The target was the SMI1/KNR4 family protein SUKH-1 from Hymenobacter: MIPSNNSLAASIMELRQFWQRQAIACPPADLAYVRQVAATNSVVLPPDFELLYSTVSGPPQLYPNYMDENGFSLLPVEALRTENKAVLVRTSHSAIQGQAAITEFVDYLHRSWVYGFIADADGSGYRIGIMPTKQVFKVLTTSLAEFLAWYVADADVLYDYEEPV

The starting design was a minibinder of 78 residues: MKKKEKKEAQKELEKYIEEAEELIEKVSEKDPDFDAIEIDKSFKELIDYLKYLAKKVSAEKAIKLVKRFIKRYKKLLE

Predicted starting complex, target first:
Amino acid sequence: MIPSNNSLAASIMELRQFWQRQAIACPPADLAYVRQVAATNSVVLPPDFELLYSTVSGPPQLYPNYMDENGFSLLPVEALRTENKAVLVRTSHSAIQGQAAITEFVDYLHRSWVYGFIADADGSGYRIGIMPTKQVFKVLTTSLAEFLAWYVADADVLYDYEEPV
Amino acid sequence: MKKKEKKEAQKELEKYIEEAEELIEKVSEKDPDFDAIEIDKSFKELIDYLKYLAKKVSAEKAIKLVKRFIKRYKKLLE
Repeated sequence: MIPSNNSLAASIMELRQFWQRQAIACPPADLAYVRQVAATNSVVLPPDFELLYSTVSGPPQLYPNYMDENGFSLLPVEALRTENKAVLVRTSHSAIQGQAAITEFVDYLHRSWVYGFIADADGSGYRIGIMPTKQVFKVLTTSLAEFLAWYVADADVLYDYEEPV
Repeated sequence: MKKKEKKEAQKELEKYIEEAEELIEKVSEKDPDFDAIEIDKSFKELIDYLKYLAKKVSAEKAIKLVKRFIKRYKKLLE
């Protein structure tokens, strides 16, 4: 659950500070440029992700060859691709097999697994999940602010990708 | 004191790196879609980063990451 004082802007600033302490450059990008690249690549980029990428455009030092100290590599906006995949979309309460339009945006430990999002049909909401295989999307949160806080804290929830027994 | 702890942590990291190297070879033999040349190149970059991380941040952090790598790739052999 997201406390009212964990705004997306605050979580993005914590992410910038996290990278800055590691001497990882994280320049901003023009919002118009972010939107143009997403449109060119047919990526539906929810407003929260537009704010992320316009504030930190994806450190050029990380993807695809390097990672930050927690093992993550944020894909730059130019590398985002939305692909329709036949996946099992799993939550704590459901598992639904079907086609989903998934955008991968965080790589972990040189392609050991990825994190992605599924944008809602109206383009404003989304689900963020871990993909331990190409056939499974386990929903972790519907809040980019919460996901980024976990990212910086190296929270255990990011690594709980195994299926329930 | 600190010298002894740092040497011990560095030796432990090297042990896990060797385990990870052996594991990658085993996974590449089992999975015909596994590109051993690309993974070997990517793994060398990971190793360089883990050594950098151990020096600049902590050997404990680097050990944590390589253990996650090992856990993932052991699952692939089952």

The site on the target was made mostly of loops, including the stretch from Tyr63 to Gly71, the run from Leu109 to Arg111, and Pro132, Asp154 and Tyr161. Strands supplied Tyr108, Ser112 and Trp113, and a helix supplied Tyr159. The binder lay against this surface mainly through its second and third helices.

All structures and binding effects described here were computed, so they are predictions and not laboratory measurements. Each design carried one substitution and was compared with the incumbent, the best design up to that point.

The first design carried K61E, in the binder's third helix, and was expected to bind about as well as the starting design. Lys61 had formed a hydrogen bond with the target's Asn70. The glutamate only grazed the target's Glu69 and Asn70, and the binder shifted its position. Since even a charge reversal was tolerated, the original hydrogen bond probably contributed little. The starting design remained the incumbent.

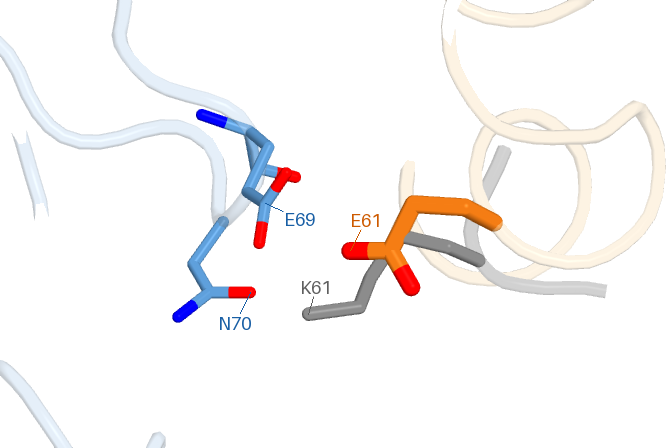
K61E is shown near the target's Glu69 and Asn70, with the old side chain in gray, the new one in orange and target residues in blue. Dashes in these pictures mark polar contacts in a single prediction; the discussion ignores those that don't recur across predictions.

R68Y, further along the same helix, gave a design expected to be a far weaker binder. Arg68 had hydrogen-bonded to and packed against the target's Tyr108 and Tyr159, while forming a salt bridge with its Asp154. With tyrosine, the complex could not be modelled reliably. Arginine combines a long, flexible stem with a flat, positively charged tip, which suits a site with both aromatic and acidic groups. Tyrosine presumably could not reproduce that combination, and it was not kept.

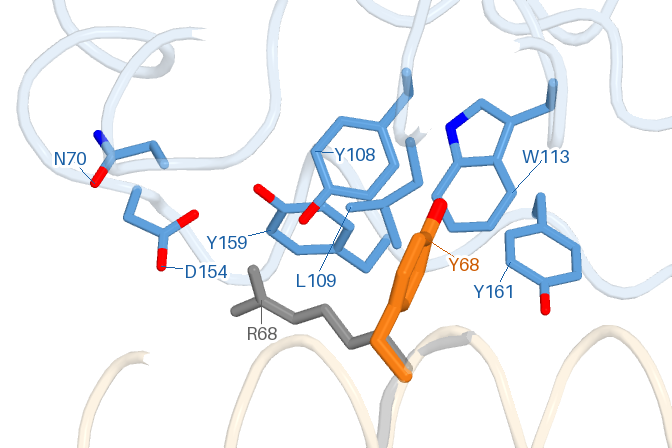
R68Y is laid onto the incumbent's pose, among target residues including Tyr108, Asp154 and Tyr159.

With R72V, one helical turn away, the prediction was for a much weaker binder. Arg72 had made hydrogen bonds to the target's backbone at Ser112 and Pro132 and had rested against its Trp113 and Pro132. The valine variant had no dependable placement on the target. A short, branched side chain may simply have been unable to reach across this patch, and the incumbent stood.

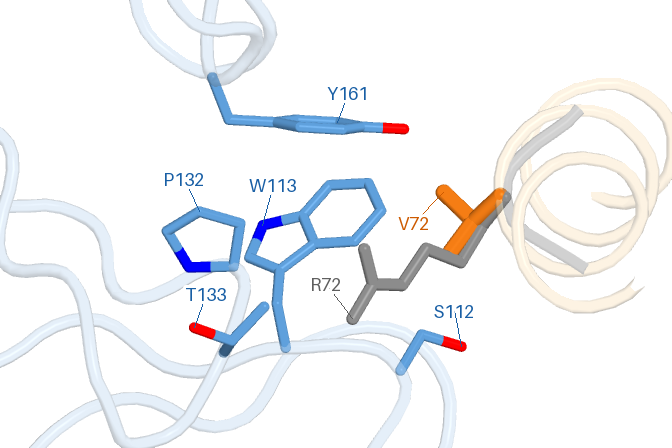
R72V is laid onto the incumbent's pose, near the target's Ser112, Trp113 and Pro132.

R72F, at the same position, was expected to make a stronger binder. Phenylalanine gave up the arginine's hydrogen bonds but packed against the target's Ser112, Trp113, Pro132 and Tyr161. The binder's neighboring Tyr73 also gained a hydrogen bond to the target's Ser112. Aromatic rings pack well against proline and other aromatic rings, so this patch seemed to reward a large, flat surface more than a charge. The design became the incumbent, and Phe72 was carried forward.

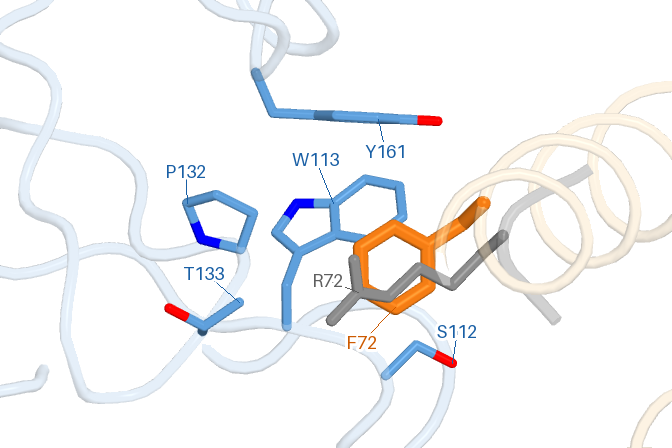
R72F is shown with the target's Ser112, Trp113, Pro132 and Tyr161.

The next design introduced Y49V in the second helix and was expected to be neither a stronger nor a weaker binder. In the incumbent, Tyr49 packed against the target's Met67 but no longer made the hydrogen bonds to the target's backbone seen in the starting design. Valine kept the Met67 contact, and the binder's Leu46 gained one with the target's Leu109. The large ring was apparently dispensable, but valine offered no advantage and was not adopted.

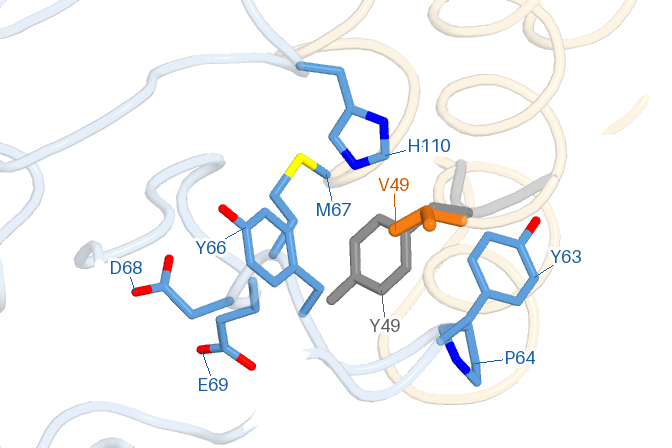
Y49V is shown beside target residues including Tyr66, Met67 and His110.

A stronger binder was expected from Y49D. Where tyrosine had only leaned on the target's Met67, aspartate formed hydrogen bonds with the target's backbone at Asn65 and Tyr66 and with the side chains of Asn65 and His110. It also packed against Asn65, Met67 and His110. Nearby, the binder's Leu46 gained contact with the target's Leu109, and its Leu50 with the target's Met67.

Loops often leave backbone amides exposed, and a short carboxylate is well suited to accepting hydrogen bonds from them. The new polar network was the likeliest source of the gain, since valine had also shrunk the side chain and brought the Leu46 contact without any benefit. Asp49 joined Phe72 in the new incumbent.

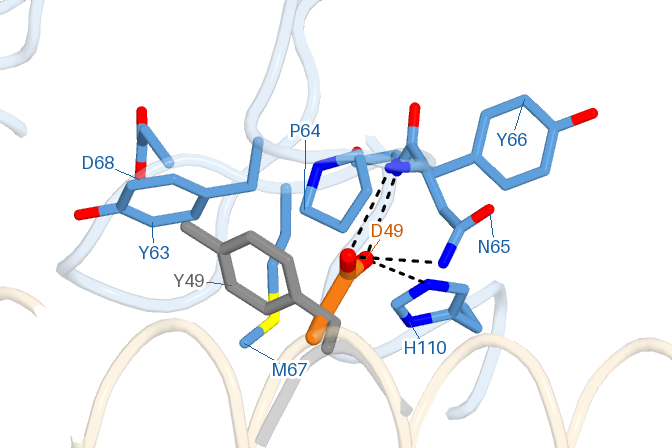
Y49D is shown with target residues including Asn65, Tyr66, Met67 and His110.

S42N, earlier in the second helix, left the expected binding strength essentially unchanged. Ser42 had only brushed the target's His110 in the incumbent, whereas asparagine hydrogen-bonded to and packed against the target's Arg111. A hydrogen bond at the rim of an interface competes with water, which may be why this one brought no benefit. Serine stayed.

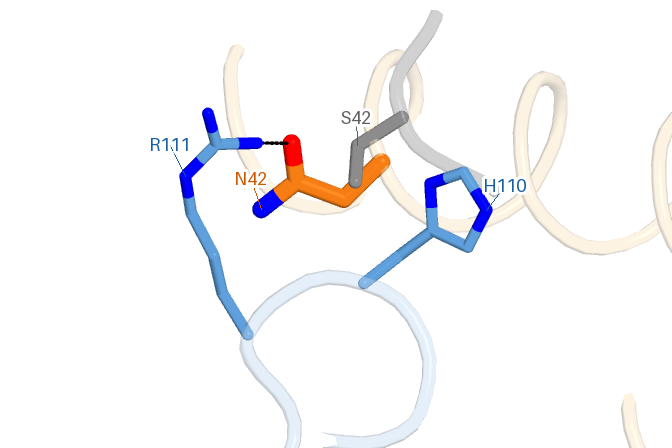
S42N is shown next to the target's His110 and Arg111.

The design with L53R was expected to be a weaker binder. Leu53, in the second helix, had packed against the target's Tyr63 and Glu69. Arginine lost the Tyr63 contact, lay along the target's Asp68 and Glu69, and hydrogen-bonded to its backbone at Met67. The binder's Leu65 also picked up a contact with the target's Gly71. Placing a positive charge beside acidic residues might seem attractive, but no salt bridge formed, and the lost nonpolar packing was probably worth more. Leucine was retained.

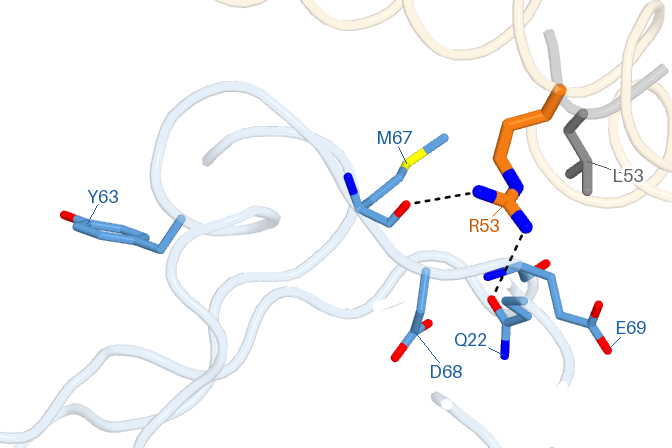
L53R is shown near the target's Tyr63, Met67, Asp68 and Glu69.

F69L, in the third helix, produced a design expected to bind comparably to the incumbent. The binder's Phe69 had made only glancing contact with the target's Leu109 and Ser112, and leucine packed properly against Leu109. The binder's Asp49 and Lys75 gained contacts with the target's Pro64 and Tyr161, respectively, but its Tyr73 lost both its hydrogen bond and its packing with the target's Ser112. Gains and losses may have cancelled, and the substitution was left behind.

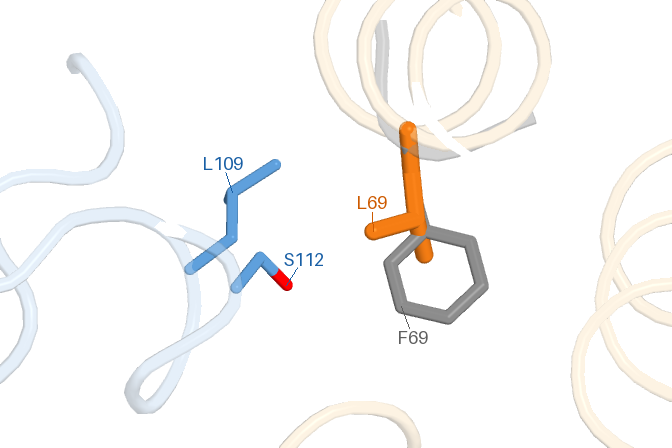
F69L is shown with the target's Leu109 and Ser112.

For K75F, near the end of the third helix, the prediction showed no real change in binding. Lys75 had no consistent contact with the target, while phenylalanine packed against the target's Tyr161 and Glu162. The backbone of the binder's Phe72 gained a hydrogen bond to that tyrosine, but the binder's Leu50 lost contact with the target's Met67. Extending the interface toward the target's tail seemed to add little overall, so Lys75 remained.

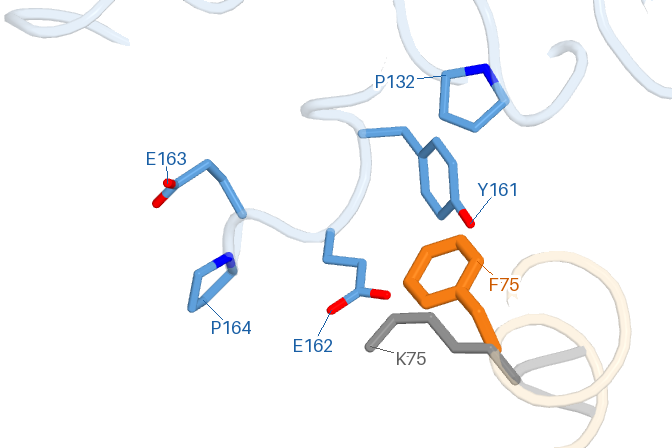
K75F is shown near target residues including Tyr161 and Glu162.

L46N, in the second helix, was expected to yield a binder of similar strength. Leu46 had packed against the target's Met67, Leu109 and His110. Asparagine kept the latter two and added a hydrogen bond to the backbone of Leu109. Elsewhere, the binder's Glu45 formed a salt bridge with the target's Arg111 and its Phe69 packed against the target's Leu109, while its Leu50 came away from the target's Met67. Polar contacts apparently made up for the lost nonpolar ones without surpassing them, and the incumbent was unchanged.

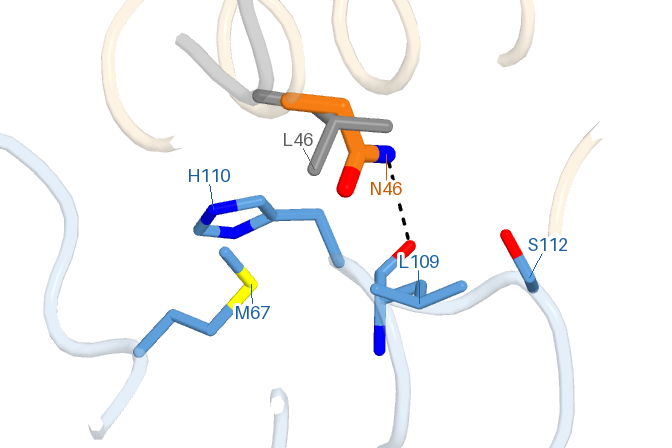
L46N is shown with the target's Met67, Leu109, His110 and Ser112.

The neighboring substitution E45I made no appreciable difference to predicted binding. Glu45 had scarcely reached the target's Asn65 and His110, and isoleucine packed against both. Those partners are polar, so covering them with a hydrocarbon side chain probably earned little. Glutamate was kept.

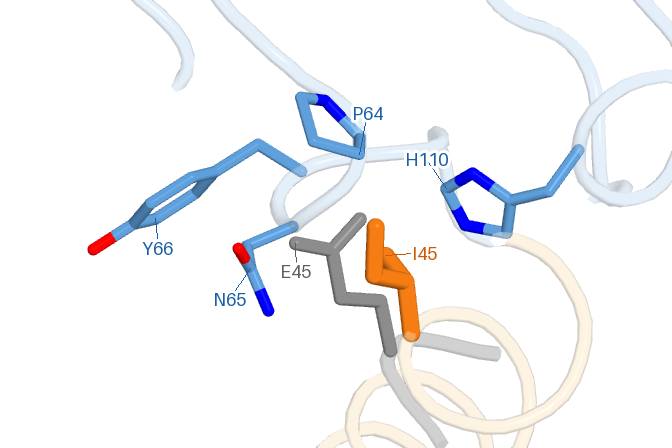
E45I is shown beside target residues including Asn65 and His110.

F72L returned to the third helix, and the result was expected to be a far weaker binder. Phe72 had spanned the target's Ser112, Trp113, Pro132 and Tyr161, but leucine touched only Trp113 and Tyr161. Together with the valine result, this suggested that hydrophobicity alone was insufficient. Phenylalanine and arginine both end in a flat group and both reached Pro132, so size and shape probably mattered here. Phe72 stayed in place.

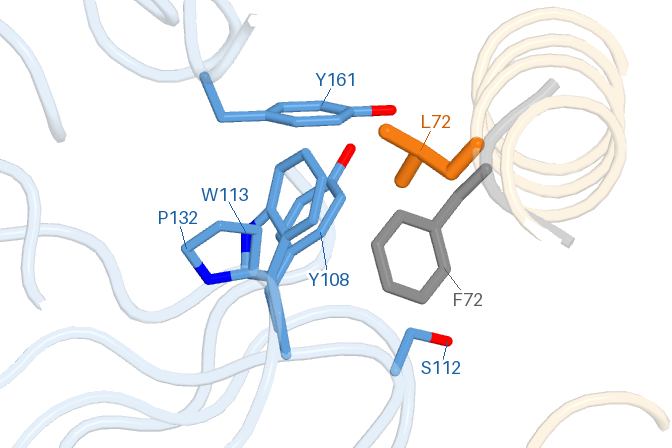
F72L is shown with target residues including Ser112, Trp113, Pro132 and Tyr161.

R68Y was then tried in the incumbent carrying Asp49 and Phe72, and a much weaker binder was again expected. Arg68 had still been hydrogen-bonded to and packed against the target's Tyr108 and Tyr159, with its salt bridge to Asp154 intact. The tyrosine variant once more had no reliable bound arrangement. The gains elsewhere apparently could not compensate, and arginine was retained.

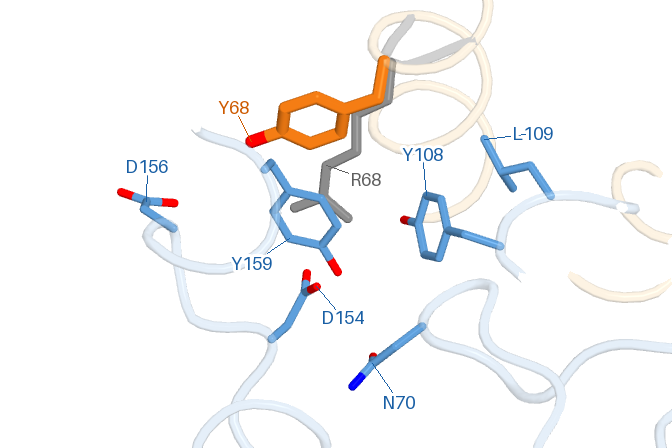
R68Y is laid onto the incumbent's pose, near the target's Tyr108, Asp154 and Tyr159.

With V57R, at the end of the second helix, the design was expected to be about as strong a binder as the incumbent. Val57 had made only slight contact with the target's Tyr63 and Glu69. Arginine formed a salt bridge with Glu69, packed against the target's Gln22 and hydrogen-bonded to its backbone at Arg21. The binder's Lys61 also paired with the target's Glu69, and its Leu65 met the target's Gly71, while its Leu50 lost the target's Met67. The new polar contacts may have been too exposed to count for much, and the substitution was not taken up.

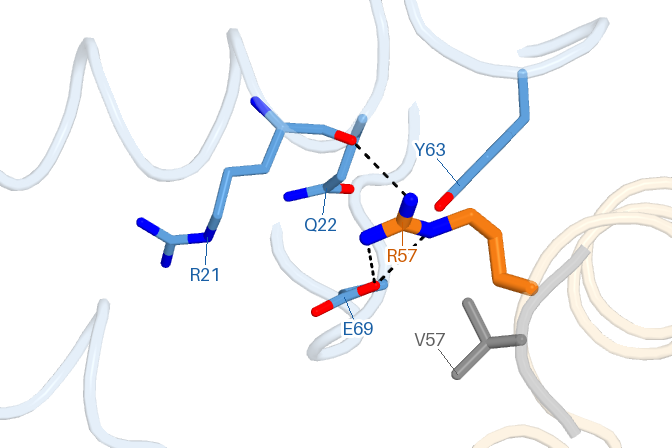
V57R is shown with the target's Arg21, Gln22, Tyr63 and Glu69.

L50M, in the middle of the second helix, was expected to give a weaker binder. Leucine and methionine both packed against the target's Met67, so the contacts did not explain the difference. Methionine's greater flexibility, or a poorer fit within the binder itself, could have played a part. The incumbent kept Leu50.

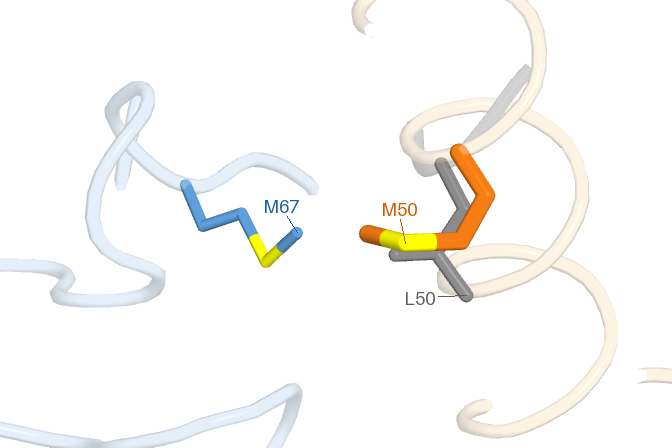
L50M is shown next to the target's Met67.

The best design overall combined R72F and Y49D. It had a confidently modelled interface and was expected to be a far stronger binder than the starting design.

Its sequence was: MKKKEKKEAQKELEKYIEEAEELIEKVSEKDPDFDAIEIDKSFKELIDDLKYLAKKVSAEKAIKLVKRFIKFYKKLLE

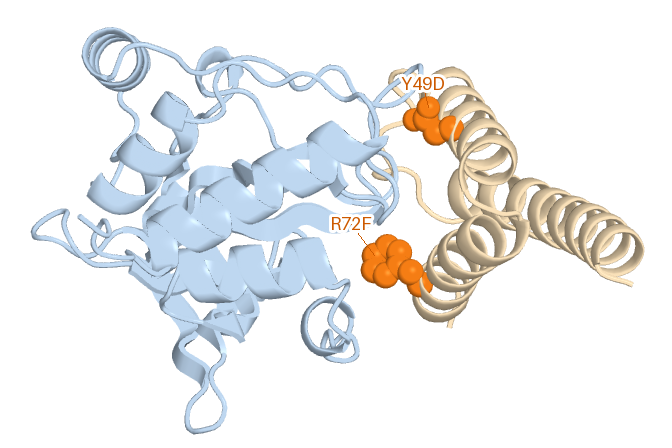
The whole final complex is shown with the target in pale blue, the binder in pale orange and the side chains that differ from the start as orange spheres.

For this target, the predictions favored three main anchors on the binder. Position 68 called for arginine, set against the target's Tyr108, Tyr159 and Asp154. Position 72 did best with an aromatic ring spanning the target's Ser112, Trp113, Pro132 and Tyr161. Position 49 did best with a short acidic side chain that hydrogen-bonded to the target's loop at Asn65 and Tyr66 and to its His110. In support, the predictions favored leucine at binder position 50, against the target's Met67, and at position 53, against its Tyr63 and Glu69.

The choices to avoid, by the same predictions, were tyrosine at binder position 68, valine or leucine at 72, arginine at 53 and methionine at 50. Binder positions 42, 45, 46, 57, 61, 69 and 75 tolerated the substitutions tried, but extra contacts there brought no net gain. Predicted binding improved when a side chain already within the interface was better matched to the shape and chemistry of the target surface facing it.